Substitutions in a nanobody modelled against a PemK/MazF family toxin

The target was a PemK/MazF family toxin from a type II toxin-antitoxin system of Bacteroidota, or possibly one domain of it. The site comprised a strand running from valine 7 to glutamate 11, a loop around arginine 68 and a helix bearing isoleucine 74 and aspartate 78. All structures and effects reported here were computed, not measured.

Target sequence: MLIRPVVILAETSLDITTCFITTQVQWQESTDALLTPNIINGLKKPSLIRTSKIATLSKSLVKGVLGRLTVTEIANLDTKLKLLLQIS

Starting nanobody sequence: QVQLQESGGGLVQAGGSLRVSCAASGRPVSEYRVAWFRQAPGKEREFLAAMSWSGGTDYGDSVRGRFTISRDYAKNSVDLQLDGLRPEDTAVYYCAAVGKYYYGRTAEFYDYWGQGTQVTVSS

The predicted pose of the binder on its target:
Amino acid sequence: MLIRPVVILAETSLDITTCFITTQVQWQESTDALLTPNIINGLKKPSLIRTSKIATLSKSLVKGVLGRLTVTEIANLDTKLKLLLQIS
Amino acid sequence: QVQLQESGGGLVQAGGSLRVSCAASGRPVSEYRVAWFRQAPGKEREFLAAMSWSGGTDYGDSVRGRFTISRDYAKNSVDLQLDGLRPEDTAVYYCAAVGKYYYGRTAEFYDYWGQGTQVTVSS
Repeated sequence: MLIRPVVILAETSLDITTCFITTQVQWQESTDALLTPNIINGLKKPSLIRTSKIATLSKSLVKGVLGRLTVTEIANLDTKLKLLLQIS
Repeated sequence: QVQLQESGGGLVQAGGSLRVSCAASGRPVSEYRVAWFRQAPGKEREFLAAMSWSGGTDYGDSVRGRFTISRDYAKNSVDLQLDGLRPEDTAVYYCAAVGKYYYGRTAEFYDYWGQGTQVTVSS
């Protein structure tokens, strides 16, 4: 089982809905949200939240927390999720 | 920015119940994950429960089955019902908030805090 960073979009009692994070920023798509490393998000390299790469995982698979998103990063991610899902 | 105010603390006998309330102002509670922590003298803050922006709940192991978190949109509040109280539940109870998409239990990552409400459980 590969361990990789994710953003958790939602939780239920047993599961989490996630988007994968990748450092492959050269492959950016219009629905990706770019993250620049900072002390709040805990990233070490420029990264993309791949909103198109949604997975549901058991909560028991979460191994740790790198950080959290800033207000600006949340707003941008919300914009990208709206674009992906074609909702206003 | 959101401001948080706890209420509902007090003195109660062992086995009793209290309801603590976290009233939010400035922003809707639906924009945040709102969590309850407690801190007894000389101890670290302990995660109790959280209400995620999407309505999912998360309970700490020590309080599962005794405490119930709920959200009231009309009052813009997140409440914690404390049942089966024991003397070791004596602590200052704190409400905290962080933006959506954080789902952890680590107090240092919560950005907004109330002043706390004292709960004292007598034996």

Both chains were numbered sequentially, without an antibody numbering scheme. Every substitution was in the nanobody, and each mutant was built from and compared with the parent sequence, the best design up to that point.

The first mutant combined Y101G and Y102L in CDR3. Y101 had lain against target V7, L9, L69, I74, L77 and D78, hydrogen bonding to D78, while Y102 touched target V65 and R68. The model indicated a greatly weakened interface. No reliable placement emerged, possibly because glycine left a broad hydrophobic patch uncovered, although the two substitutions could not be separated.

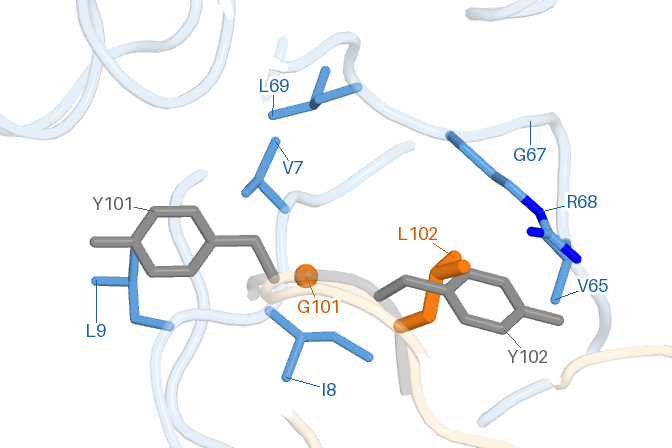
Y101G and Y102L near target V7, L9, V65, R68 and L69, with old side chains in gray, new ones in orange and target residues in blue. Each close-up shows one of several predicted models, with close polar atoms joined by dashes; some don't hold up in repeat predictions, and the text doesn't count them.

W53Y replaced a CDR2 tryptophan that hydrogen bonded to the backbone of target L9. Predicted affinity was about the same as that of the parent sequence, which was retained. The tyrosine made no consistent contact with the target, suggesting that this bond contributed little.

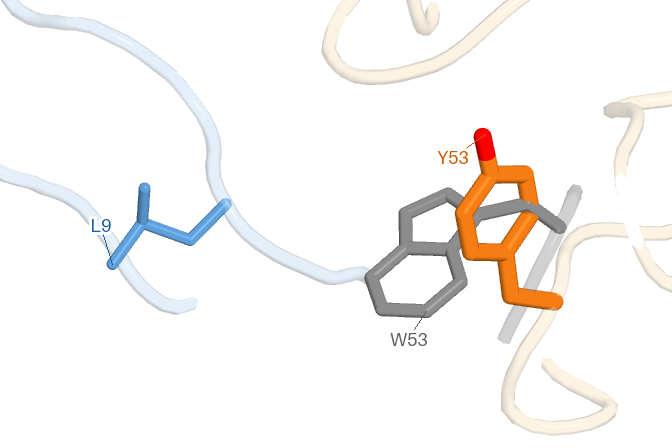
W53Y beside target L9.

S54K in CDR2 was paired with V98Y in CDR3. S54 had grazed target A10 and E11, and V98 had grazed target R68. The computed effect was to reduce binding. The complex could not be modelled with confidence; either larger side chain may have crowded the edge of the site.

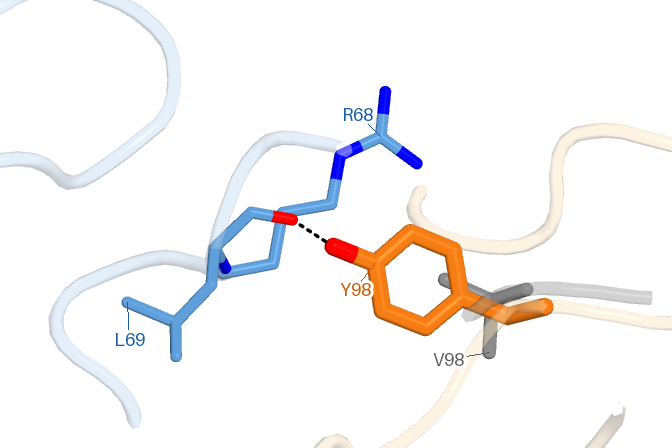
V98Y near target R68 and L69.

Y103S and F109L removed aromatic rings from CDR3. Y103 had covered target I8 through E11 and hydrogen bonded to the L9 backbone, while F109 lay on target V65, G67 and R68. Modelling suggested that recognition was essentially unaffected, and the parent sequence stood. S103 touched I8 and hydrogen bonded to E11, and L109 kept only a backbone hydrogen bond to R68. New bonds from nanobody S54 and G56 to target E11 may have offset the lost packing.

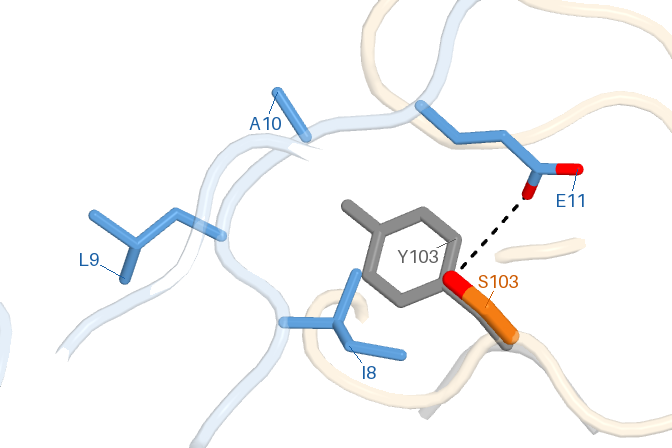
Y103S beside target I8, L9, A10 and E11.

W53D and Y101D put aspartates in place of the tryptophan bonded to target L9 and the tyrosine on the hydrophobic patch. According to the model, the interface became much weaker. No dependable pose was found. A carboxylate at 101 would probably be ill suited to nonpolar neighbours and the acidic target D78, though W53D may have contributed.

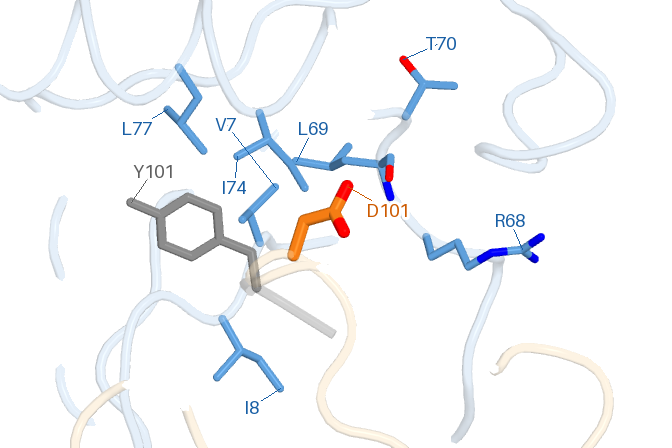
Y101D overlaid on the parent pose, near target V7, L69, I74 and L77.

Y101L and Y103D altered the tyrosines facing the target's hydrophobic patch and its I8 to E11 strand. Affinity was predicted to be far below that of the parent sequence, and the binding mode was uncertain. Leucine could not hydrogen bond to target D78 and aspartate might have repelled target E11, but neither explanation was isolated.

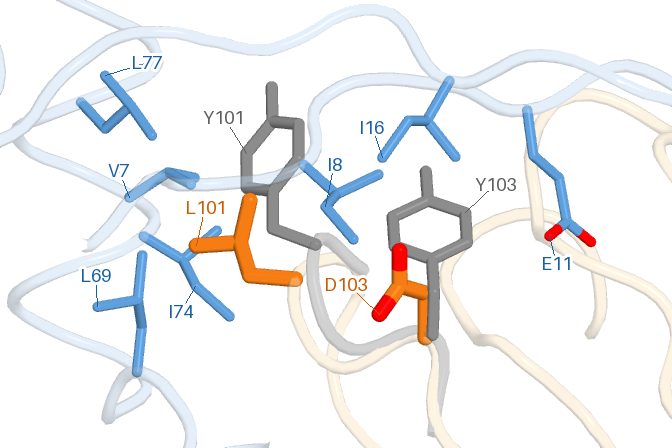
Y101L and Y103D overlaid on the parent pose, near target I8, E11, L69 and I74.

Y101L was also combined with K100Y, which replaced a CDR3 lysine that rested on target I74 and formed a salt bridge with D78. The expected effect was a sharp reduction in binding. The model did not settle on a complex, perhaps because both of the side chains that had engaged D78 were gone.

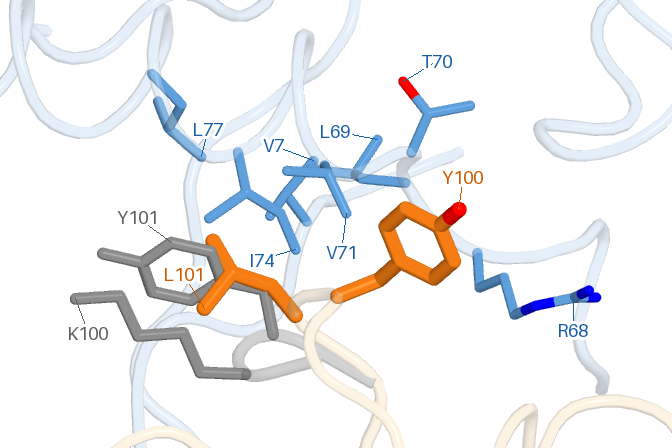
K100Y and Y101L overlaid on the parent pose, near target L69, V71, I74 and L77.

Y101G was then made alone, removing the ring that spanned the target from V7 and L9 to the helix. Our model suggested that this severely hindered recognition, and it gave no trustworthy placement. Loss of this side chain was therefore sufficient for a large effect, consistent with a role as an anchor.

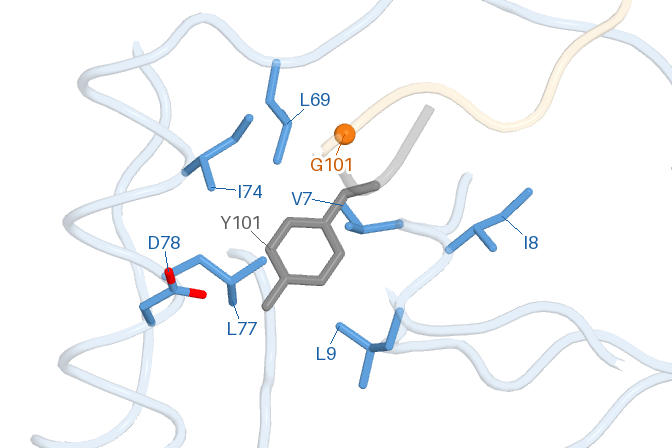
Y101G near target V7, L9, L69, I74, L77 and D78.

K100V, also alone, replaced the lysine in contact with target I74 and D78. The model showed a much weaker interface, with no well-defined pose. Valine, like the tyrosine tried earlier, carried no positive charge, so the salt bridge to D78 was probably important.

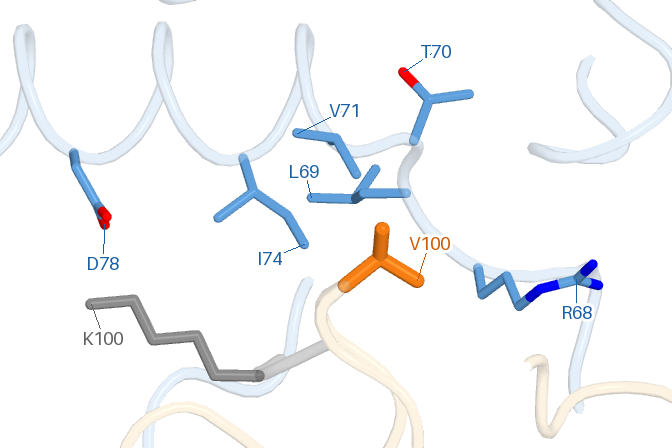
K100V overlaid on the parent pose, near target V71, I74 and D78.

Y103W enlarged the ring that lay along target I8 to E11 and bonded to the L9 backbone. Predicted affinity was higher than that of the parent sequence. The tryptophan packed against target I8, E11, I16, K59 and V62 and hydrogen bonded to E11. In CDR2, W53 settled against target L9, and S54 and G56 bonded to the E11 backbone. The indole probably reached nonpolar surface that the tyrosine had not, while its NH suited the glutamate. This mutant became the parent sequence.

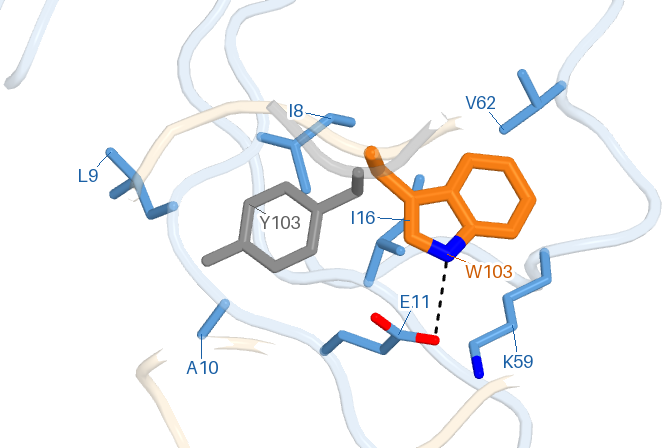
Y103W among target I8, E11, I16, K59 and V62.

Y102K replaced the tyrosine lying on target V65 and R68. Its modelled effect was to reduce binding. The lysine touched R68 but not V65. Nanobody D58 gained a salt bridge with target K59, but the bonds from S54 and G56 to target E11 were lost, as was the packing of V98 on target R68. A flexible cation beside an arginine was probably a poor substitute for a ring.

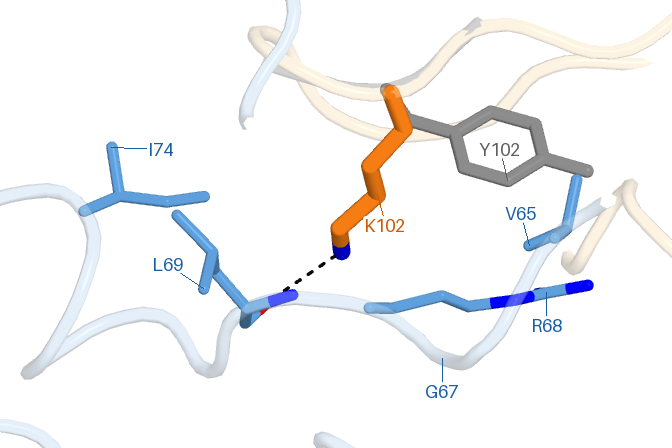
Y102K near target V65, G67 and R68.

G99F and Y101F were introduced together in CDR3. G99 had only brushed target I74, whereas Y101 covered the hydrophobic patch, now including target I8, and bonded to D78. Modelling suggested that recognition was strongly impaired, and the pose was unreliable. The missing hydroxyl, the added bulk at 99, or both could have been responsible.

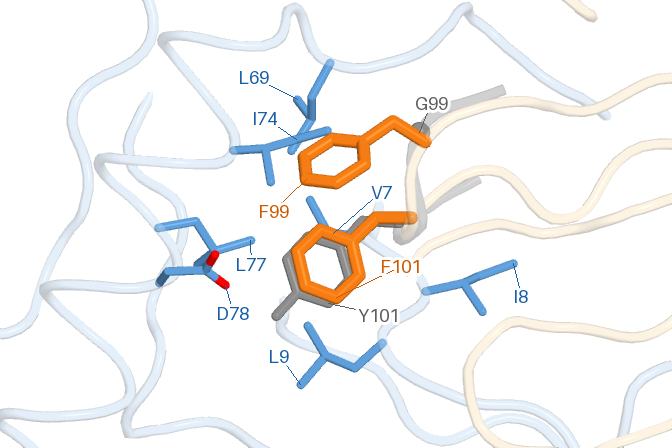
G99F and Y101F near target L9, L69, I74, L77 and D78.

V98F enlarged a valine that in this parent rested against target R68. The model indicated a weaker interface. The phenylalanine still touched R68, and the salt bridge from nanobody D58 to target K59 appeared again, but Y101 lost contact with target L69, and F109 lost its packing on target G67 and R68. As may have happened with V98Y, a ring here seemed to displace its neighbours.

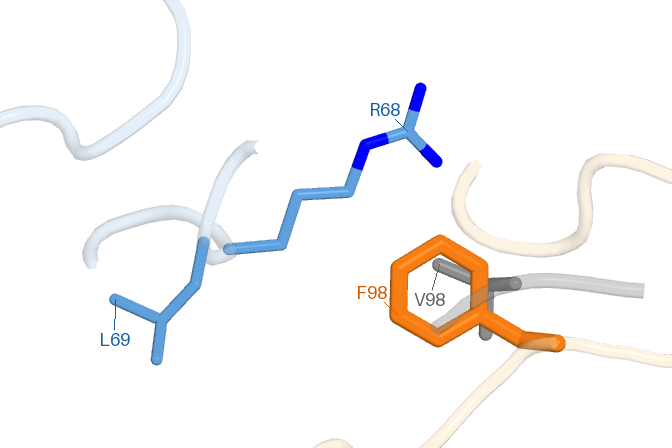
V98F beside target R68 and L69.

Y101E exchanged the tyrosine on the hydrophobic patch for glutamate. Computed affinity fell far below that of the parent sequence, and no credible complex was obtained. Glutamate presumably gave up the ring's packing while bringing a negative charge close to target D78.

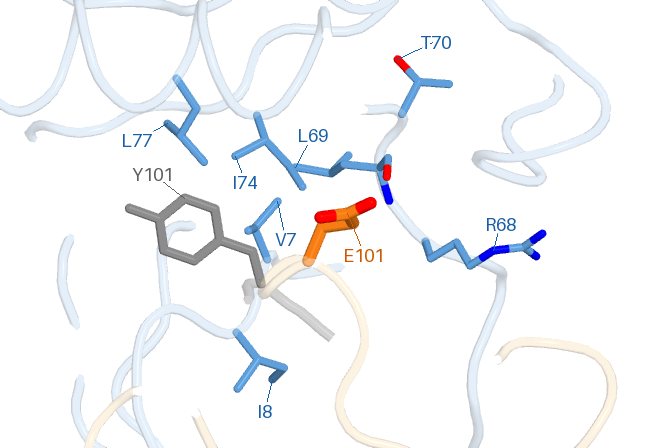
Y101E overlaid on the parent pose, near target V7, I8, L69, I74 and L77.

S54N was paired with F109Y. S54 had touched target A10 and bonded to the E11 backbone, while F109 lay on target V65, G67 and R68 and bonded to R68 through its backbone. The predicted effect was to boost binding, and both substitutions entered the parent sequence. Each new residue kept its predecessor's contacts. Nanobody D58 gained the salt bridge with target K59, while W53 lost its packing on target L9, G56 its bond to target E11, and Y101 its contact with target V7. That bridge had also appeared in poorer mutants, so the contacts did not clearly explain the gain, and neither substitution could be credited alone.

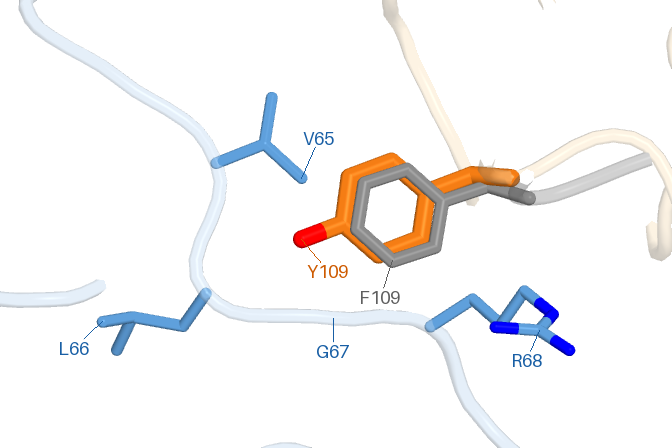
F109Y beside target V65, L66, G67 and R68.

Y102F removed the hydroxyl from a tyrosine that by now only skimmed target I8, V65, G67 and R68. Our model suggested that this enhanced recognition, and the substitution was carried forward. The phenylalanine packed against V65 and R68, and nanobody Y101 gained packing on target I8. Together with Y102K, this implied that the position suited a nonpolar ring able to lie against the valine and the arginine side chain.

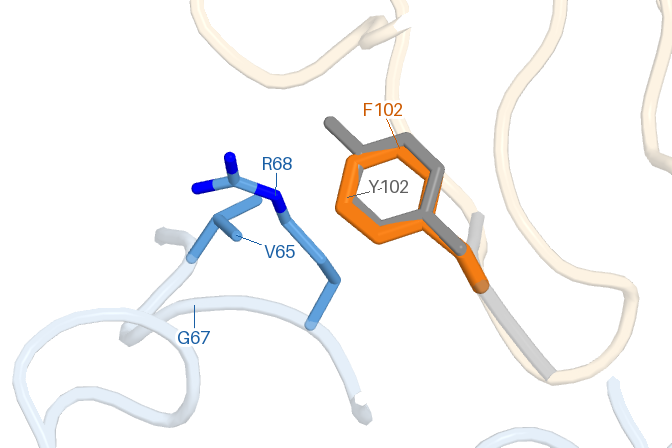
Y102F near target V65, G67 and R68.

G56L in CDR2 and G99S in CDR3 added side chains to glycines that made only glancing contact with target E11 and I74, respectively. The modelled interface was greatly weakened. L56 packed against target E11 and T12, and S99 touched I74 and bonded to the target L69 backbone, but nanobody T57 and D58 lost their hydrogen bond and salt bridge to target K59. Either substitution may have distorted a loop that relied on glycine's small size or flexibility.

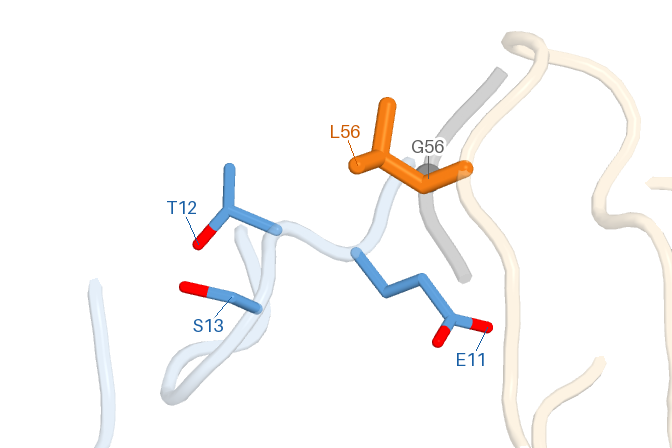
G56L near target E11, T12 and S13.

The best design overall was thus the Y102F mutant, carrying S54N, Y102F, Y103W and F109Y. Its interface was confidently modelled, and it was predicted to bind far better than the starting nanobody.

Final nanobody sequence: QVQLQESGGGLVQAGGSLRVSCAASGRPVSEYRVAWFRQAPGKEREFLAAMSWNGGTDYGDSVRGRFTISRDYAKNSVDLQLDGLRPEDTAVYYCAAVGKYFWGRTAEYYDYWGQGTQVTVSS

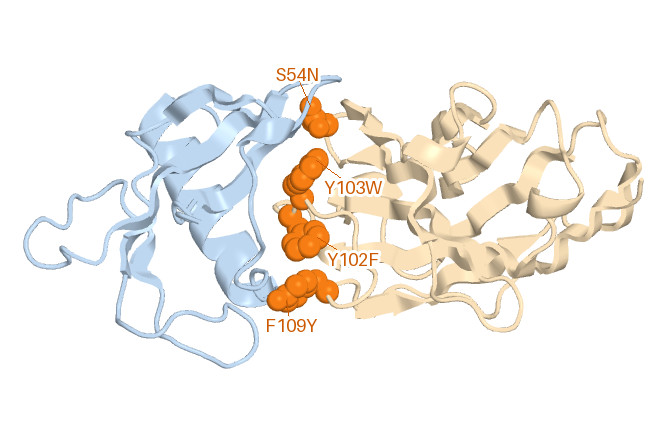
The final complex, with the target in pale blue, the nanobody in pale orange and side chains that differ from the start as orange spheres.

The predictions favored an interface carried by CDR3, with lysine at 100 to pair with target D78 and tyrosine at 101 to cover the patch around L9, L69, I74 and L77 while also bonding to D78. They favored phenylalanine at 102, against target V65 and R68, and tryptophan at 103, reaching target I16, K59 and V62 and bonding to E11. In the final model, nanobody Y109 and D111 engaged the target's R68 loop, R33, S52 and N54 engaged target E11, and T57 and D58 held target K59. Tyrosine at 109 and asparagine at 54 were supported only as a pair, and position 53 tolerated tyrosine.

The predictions argued against removing the charge at 100, making 101 small or acidic, placing lysine at 102, or putting a ring at 98. No mutant lacking Y101 fared well, and the glycines at 56 and 99 appeared best left alone, although they were changed only alongside other substitutions.